# Notebook: nanobody mutants against protealysin inhibitor emfourin

Target, protealysin inhibitor emfourin from Demequina: MIIALEVSGGFVAAPGLAESHRLDTGTLEPALAREVEAIVGGVDAFALPPQVGESRPGGADRFTYALTFRDDDRVHAVELTDPIADPSLARLVEIVRAGPRGA

Starting binder, a nanobody numbered sequentially from its first residue: QVQLQESGGGLVQPGGSLRLSCAASGSIFRIYAMGWYRQAPGKQREQVATIYLRGMKEYADSVKGRFTISRDNAKNTVYLQMNSLKPEDTAVYYCNAVVSDPDNDVVDSWGQGTQVTVSS

Here is the predicted structure of the unmutated complex.
Amino acid sequence: MIIALEVSGGFVAAPGLAESHRLDTGTLEPALAREVEAIVGGVDAFALPPQVGESRPGGADRFTYALTFRDDDRVHAVELTDPIADPSLARLVEIVRAGPRGA
Amino acid sequence: QVQLQESGGGLVQPGGSLRLSCAASGSIFRIYAMGWYRQAPGKQREQVATIYLRGMKEYADSVKGRFTISRDNAKNTVYLQMNSLKPEDTAVYYCNAVVSDPDNDVVDSWGQGTQVTVSS
């Protein structure tokens, strides 16, 4: 499973504050891969609404998270806004952010 | 409904260049990802390049340094610049997009494909 994460927002749109990360569960440590897969299944990630959390006009001081999930036969995308209310989704974002930076 | 239109395929000599274009049209709320996959005869479809909602780019290892993906958000169009083409790049190239429609359904949309042939 491929999970792509793009992070943006906050007070200043400095070039170094935007983040992107990519996670491939096929290359993770087995225990971490099982945790990620359990989160994805437990939150039913492929059935989440495309926007989760409160979207506020003029809320430029909040971080936003764009997640894209791709499995062999499925694709889905979800946008999240801080604070992430679901602890499992918050943990998933934390795991992906700790991984390799994308381009 | 979202439609993807590819263009720019063709026959080229080894070492040559081609530029693919893919334009998305229809009822689009948001484009989360766009890019190309390719399929050679007798092989599985493979990712070539993807550009994500906020500009993250992803490439297959076999094309890194030779292919460049780019996007024009005003036109909902993605481009693939293919340089230093090899016979191994011969395939049908399919545009792919992860999009939502106005009802917020997220769908995996595919173009009809464009043939790229690299042969002397």

Every structure and binding effect below is computed; none of these proteins has been made or tested at the bench.

## 1. R54I, G55K, N96K

Logged R54I, G55K and N96K, made together on the starting design. Predicted affinity for the target: much worsened. The incumbent stays. Positions 54 and 55 sit in CDR2, and position 96 in CDR3. In the incumbent, Arg54 is a hub: its side chain forms a salt bridge with the target's Glu79, hydrogen-bonds to Ser8 and Thr64, and lies against Glu6, Thr64 and Ala66. The backbones of Arg54 and Gly55 both hydrogen-bond to Glu6, and Asn96 hydrogen-bonds to Arg70. For the mutant, the model settles on no reliable pose, so no replacement contacts can be read. One likely factor is that Ile54 can neither pair with a charge nor hydrogen-bond through its side chain, but the three mutations cannot be separated.

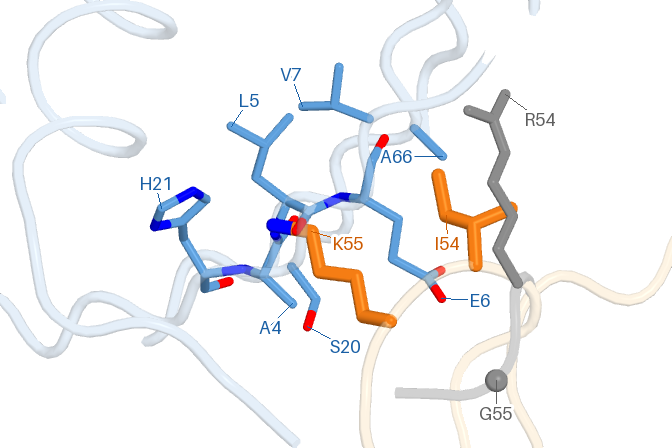
Close-up of R54I and G55K laid onto the earlier design's pose, with the old side chains gray, the new ones orange and target residues including Glu6, Val7 and Ala66 blue. In every panel, a dashed line is a polar contact in that particular model; a bond that most other predictions lack is treated as absent in the text.

## 2. Y32F, L53W

Binding-wise, the Y32F, L53W variant is predicted to be impaired relative to the incumbent, which is still the starting design. Tyr32, in CDR1, rests on the target's Ala77 and Glu79. Leu53, in CDR2, contributes a backbone hydrogen bond to Glu6. The first mutation removes only a hydroxyl group, while the second puts a much larger aromatic side chain in place of leucine. The mutant's pose is too uncertain to show which contacts survive. The bulk of Trp53 may be hard to accommodate here, but neither mutation is tried alone, so the loss cannot be assigned to either.

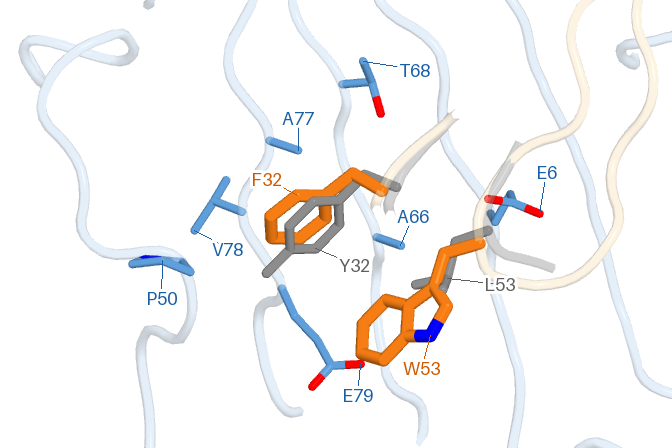
Close-up of Y32F and L53W, with target residues including Glu6, Ala77 and Glu79.

## 3. R54Y

If R54Y were made, binding of this nanobody to the target would probably be improved. The mutant becomes the new incumbent. This is the CDR2 hub again, now changed alone. Arg54's salt bridge with the target's Glu79 disappears, but Tyr54 hydrogen-bonds to Glu79 instead and also to Thr64. It keeps the backbone hydrogen bond to Glu6 and its packing against Glu6, Thr64 and Ala66, and adds contact with Ser8 and Leu17. Elsewhere, Met56 loses its contact with Gly102. The probable benefit of tyrosine is that it joins a broad aromatic ring to a hydroxyl, so it can pack and hydrogen-bond at once.

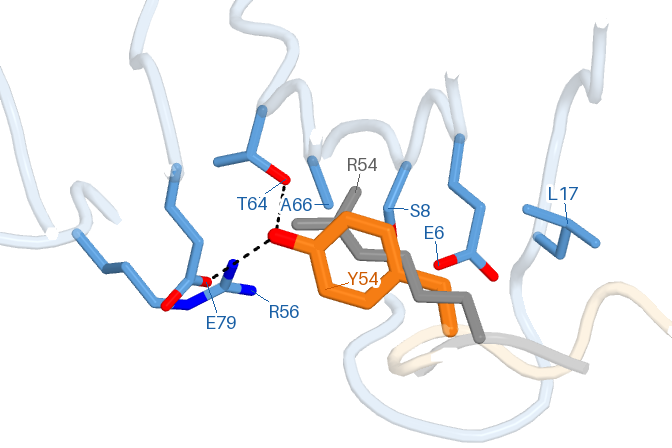
Close-up of R54Y, with target residues including Glu6, Ser8, Thr64, Ala66 and Glu79.

## 4. Y32F, D108E

Per the model, Y32F and D108E together probably boost affinity for the target, and the pair is carried forward as the new incumbent. Tyr32 in CDR1 touched the target's Ala77 and Glu79; Phe32 keeps both and reaches Pro50 and Val78 as well. In CDR3, Glu108 preserves what Asp108 did, a salt bridge with Arg70 and packing against Val75. Around them, Tyr54 gains Val7 but loses Leu17, Ser100 gains Pro50, Leu53 leaves Glu79, and Asn96 gives up its hydrogen bond to Arg70. A less polar ring plausibly suits the Pro50, Ala77 and Val78 surface, though the pair does not show how much each mutation contributes.

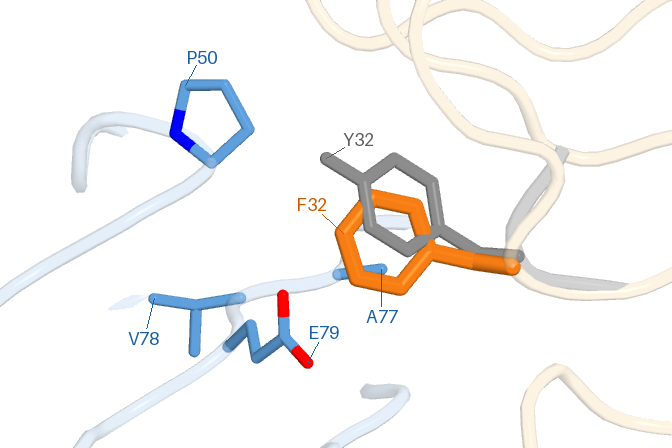
Close-up of Y32F, with target residues Pro50, Ala77, Val78 and Glu79.

## 5. F32L

F32L is predicted to make binding much weaker, and the incumbent keeps its place. The mutation changes only the CDR1 residue that lies across the target's Pro50, Ala77, Val78 and Glu79. Leucine is also hydrophobic, but it is smaller than phenylalanine and has no aromatic ring. The model finds no dependable pose for the mutant, so it is unclear which of the four contacts would remain. Because F32L stands alone, the predicted loss belongs to this position. The inference is that greasiness is not enough here, and that the flat breadth of an aromatic ring matters.

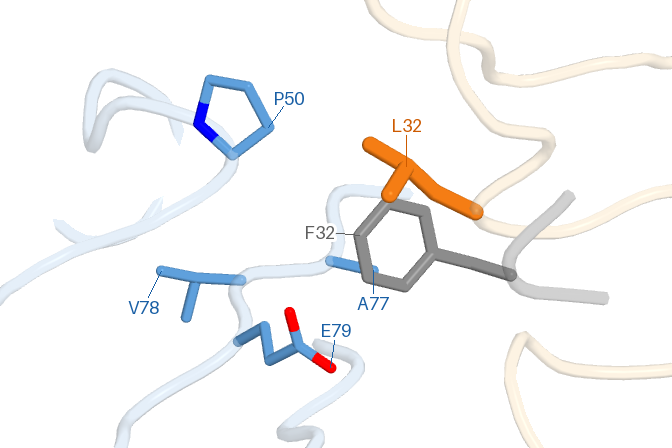
Close-up of F32L, with target residues Pro50, Ala77, Val78 and Glu79.

## 6. D105E

Logged D105E. Predicted affinity for the target: maintained. With no gain to carry forward, the incumbent is unchanged. Residue 105 is in CDR3, between Asn104 and Val106, but neither Asp105 nor Glu105 makes a steady contact with the target. The mutation lengthens the side chain slightly and keeps its negative charge. A small change that conserves charge, at a position with no lasting contact, would be expected to matter little.

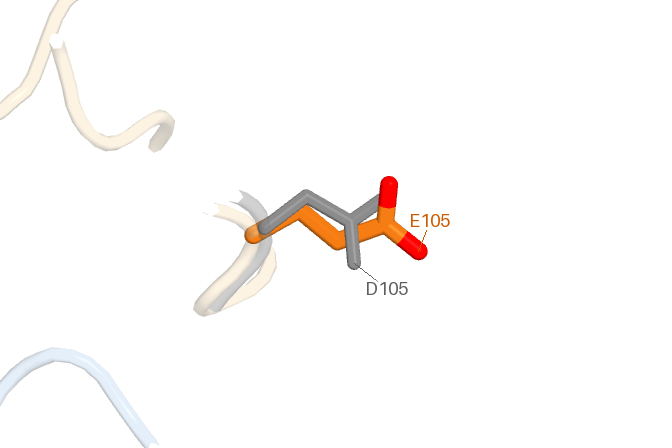
Close-up of D105E, where no target residue is close enough to be drawn.

## 7. Y52V

Binding-wise, the Y52V variant is predicted to be severely impaired, so the incumbent stands. Tyr52 is a CDR2 residue whose side chain packs against the target's Ala4, Glu6 and Thr68, all on strands. Valine is hydrophobic but much smaller, and it has neither the ring nor the hydroxyl. The mutant yields no pose firm enough to read. Since nothing else changes, the predicted loss can be placed at position 52, where valine is probably too small to cover the same patch.

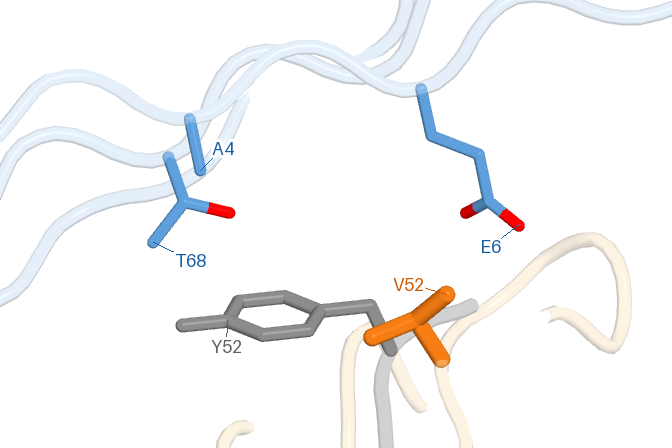
Close-up of Y52V, with target residues Ala4, Glu6 and Thr68.

## 8. R30K, Y52L, Y54E

If R30K, Y52L and Y54E were made together, binding of this nanobody to the target would probably be badly compromised. The incumbent is retained. Arg30 in CDR1 holds a salt bridge with the target's Glu79, and Lys30 would keep the positive charge. Tyr52 packs against Ala4, Glu6 and Thr68. Tyr54 covers a wide patch from Glu6 to Ser8, Thr64 to Ala66 and Glu79, with hydrogen bonds to Thr64 and Glu79. No trustworthy pose emerges for the mutant. Glu54 would bring a negative charge close to Glu6 and Glu79, where repulsion is likely, but the shares of the three mutations remain unknown.

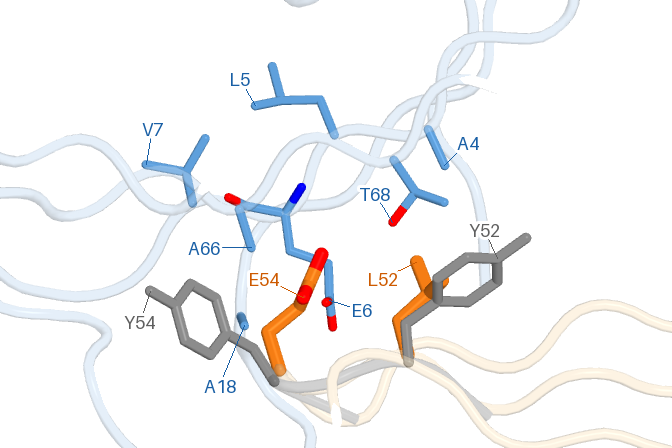
Close-up of Y54E and Y52L laid onto the earlier design's pose, with target residues including Ala4, Glu6, Ala66 and Thr68.

## 9. Y52G, Y54R

Per the model, Y52G and Y54R together probably lower affinity for the target by a wide margin, and the incumbent remains. Both mutations fall in CDR2. Y52G strips away the side chain that packs against the target's Ala4, Glu6 and Thr68. Y54R restores the arginine of the starting design, giving up the ring that spans Glu6, Ser8, Thr64 and Ala66. The model commits to no pose, so the surviving contacts are unknown. Glycine has no side chain with which to fill the space left by Tyr52, a plausible part of the loss, though this mutant alone cannot divide the blame.

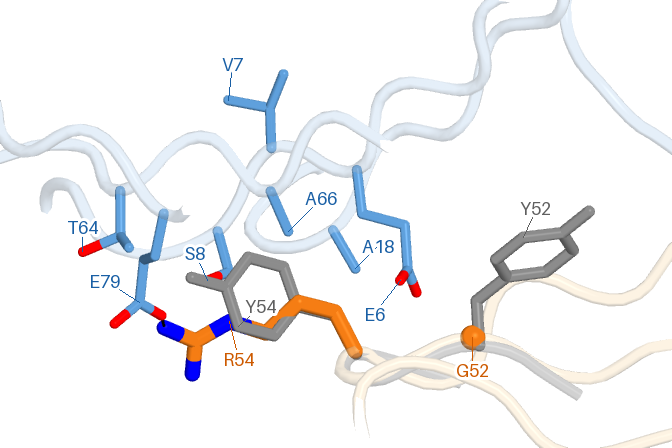
Close-up of Y54R and Y52G, with target residues including Glu6, Ser8, Thr64, Ala66 and Glu79.

## 10. Y54R

Y54R is predicted to make binding weaker, and the incumbent is kept. Here the return to arginine is isolated. Arg54 retains the backbone hydrogen bond to the target's Glu6, packs against Glu6 and Ser8, hydrogen-bonds to Ser8 and regains a salt bridge with Glu79. It loses packing against Val7, Thr64, Tyr65, Ala66 and Glu79, along with the hydrogen bond to Thr64. Elsewhere, Tyr37 gains a hydrogen bond to Arg70 and Met56 gains contact with Ala4. The recovered salt bridge apparently does not repay the lost aromatic packing, in agreement with R54Y.

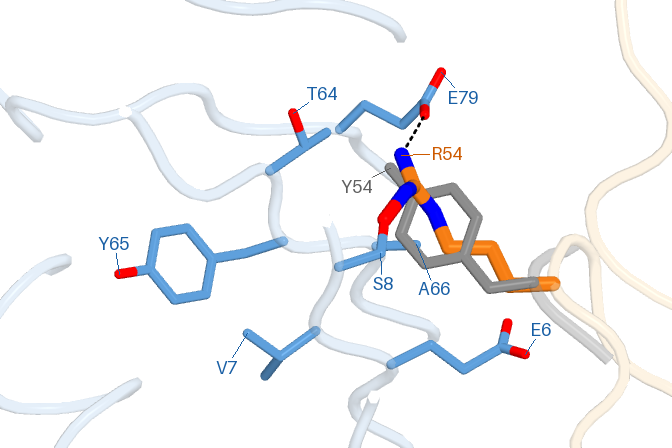
Close-up of Y54R, with target residues including Glu6, Ser8, Thr64, Ala66 and Glu79.

## 11. Y52S

Logged Y52S. Predicted affinity for the target: greatly worsened, leaving the incumbent in place. Serine keeps a hydroxyl at this CDR2 position but loses the whole aromatic ring that packs against the target's Ala4, Glu6 and Thr68. Once more the model gives no pose that can be relied on. As a single mutation, it suggests that a hydroxyl alone cannot stand in for tyrosine, probably because serine is too small to cover that surface.

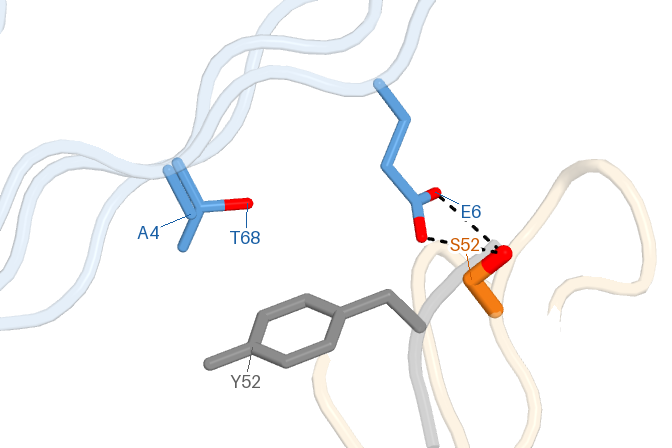
Close-up of Y52S, with target residues Ala4, Glu6 and Thr68.

## 12. R30K, S100A, D101I

Binding-wise, the R30K, S100A, D101I variant is predicted to be improved, and it becomes the new incumbent. In CDR1, Lys30 keeps the salt bridge that Arg30 made with the target's Glu79. In CDR3, Ala100 still packs against Pro50, as Ser100 did, while residue 101 makes no steady contact before or after its change from a charged to a hydrophobic side chain. The listed contacts therefore do not explain the gain, and it cannot be credited to any one of the three mutations.

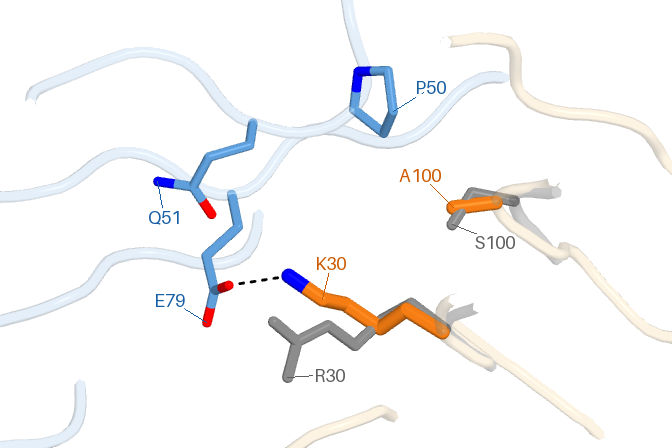
Close-up of R30K and S100A, with target residues Pro50, Gln51 and Glu79.

## 13. V106T

If V106T were made, binding of this nanobody to the target would probably be compromised; the incumbent stays. Val106, in CDR3, packs against the target's Pro50 and His76. Thr106 is similar in size and keeps His76, but its contact with Pro50 is gone. The likely reason is polarity: threonine brings a hydroxyl to a spot where valine offers a purely hydrophobic surface to proline.

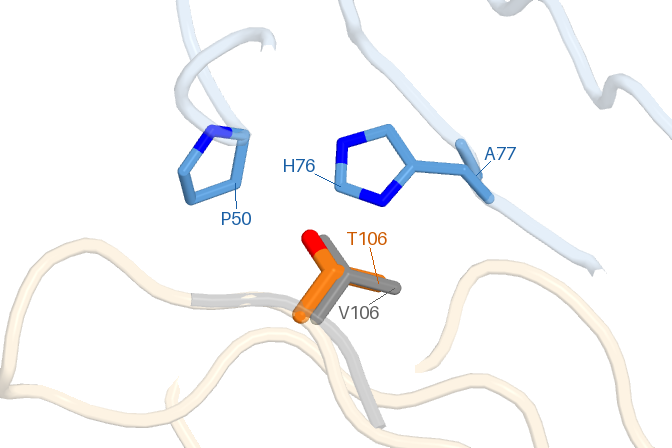
Close-up of V106T, with target residues Pro50, His76 and Ala77.

## 14. Y52Q

Per the model, Y52Q probably lowers affinity for the target, so the incumbent is not replaced. Gln52 still packs against the target's Glu6 but no longer touches Ala4 or Thr68. Val106, over in CDR3, also loses Pro50. The predicted loss is plain, though smaller than for Y52V or Y52S. Glutamine is longer than either of those replacements, which may let it keep some contact, but it cannot supply an aromatic face.

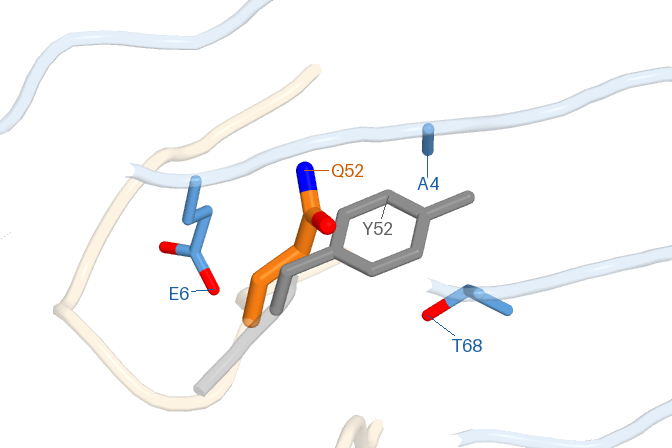
Close-up of Y52Q, with target residues Ala4, Glu6 and Thr68.

## 15. Y52N, K57M, V106W

Y52N, K57M and V106W together are predicted to make binding far weaker, and the incumbent holds. Tyr52 gives up its ring for a small polar side chain. Lys57, also in CDR2, only grazes the target's Ala103 to begin with. Val106 packs against Pro50 and His76, and tryptophan is far larger. The mutant has no pose solid enough to interpret. Losing Tyr52 probably hurts, as in its single mutants, but the effects of K57M and V106W remain unresolved.

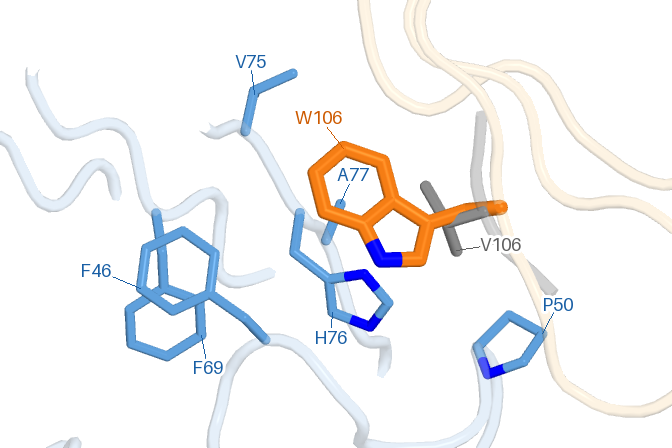
Close-up of V106W laid onto the earlier design's pose, with target residues including Pro50, Val75, His76 and Ala77.

## 16. F32Q, Y54F, V106L

Logged F32Q, Y54F and V106L, made together. Predicted affinity for the target: worsened. The incumbent stays. Gln32 hydrogen-bonds to the backbone of the target's Pro50 and Ala77 but packs only against Ala77. Phe54 keeps its backbone hydrogen bond to Glu6 and much of its packing, yet loses the hydrogen bonds to Thr64 and Glu79. Leu106 holds both Pro50 and His76. Farther away, Glu108 loses its salt bridge with Arg70 and its contact with Val75, while Glu58 forms a salt bridge with Arg70, Gln47 packs against Arg70 and Leu53 against Glu79. Lost aromatic packing at 32 and the missing hydroxyl at 54 are plausible causes, but they are not separated.

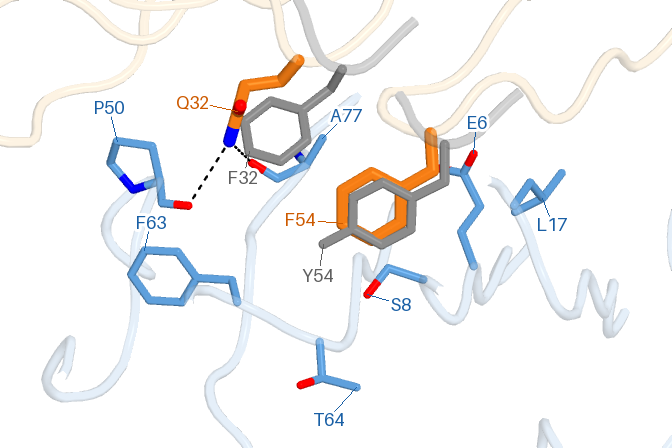
Close-up of Y54F and F32Q, with target residues including Glu6, Ser8, Pro50, Thr64 and Ala77.

## The final design

The overall best is the R30K, S100A, D101I mutant, which also carries R54Y, Y32F and D108E. It is predicted to bind far better than the starting design, with moderate confidence in its modelled interface.

Final nanobody: QVQLQESGGGLVQPGGSLRLSCAASGSIFKIFAMGWYRQAPGKQREQVATIYLYGMKEYADSVKGRFTISRDNAKNTVYLQMNSLKPEDTAVYYCNAVVAIPDNDVVESWGQGTQVTVSS

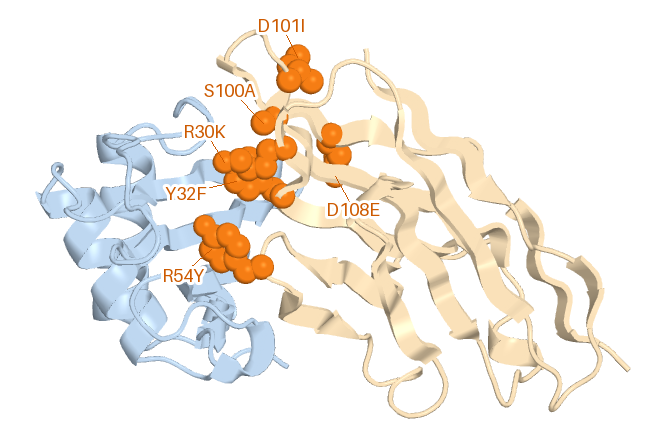
The whole final complex, with the target pale blue, the nanobody pale orange and the side chains that differ from the start shown as orange spheres.

## What this target wants from a binder

The predictions favor aromatic side chains at three positions. At 52, tyrosine covers the target's Ala4, Glu6 and Thr68; valine, serine and glutamine each fare worse alone, and leucine, glycine and asparagine appear only in losing combinations. At 54, tyrosine beats arginine in both direct comparisons, by packing across the strands while hydrogen-bonding to Thr64 and Glu79. Isoleucine, glutamate and phenylalanine also lose there, but always alongside other mutations. At 32, phenylalanine suits Pro50, Ala77 and Val78, and leucine is clearly poorer; the advantage over tyrosine is never isolated.

Position 106 favors a compact hydrophobic residue against Pro50 and His76. Valine beats threonine directly, while leucine and tryptophan remain unresolved. Charge should complement the target: a basic residue at 30 faces Glu79, and an acidic one at 108 faces Arg70. Lysine at 30 and glutamate at 108 both keep their salt bridges, though neither is tested alone. Glu58 pairs with Arg22 and is worth keeping, though it is never mutated. The CDR2 backbone from 53 to 56 hydrogen-bonds to Glu6, so bulky changes there call for caution.

The predictions advise against shrinking Tyr52, trading the ring at 32 for leucine, or giving up Tyr54's packing to regain a salt bridge. They also leave an open question: the gain from R30K, S100A and D101I has no visible explanation in the contacts.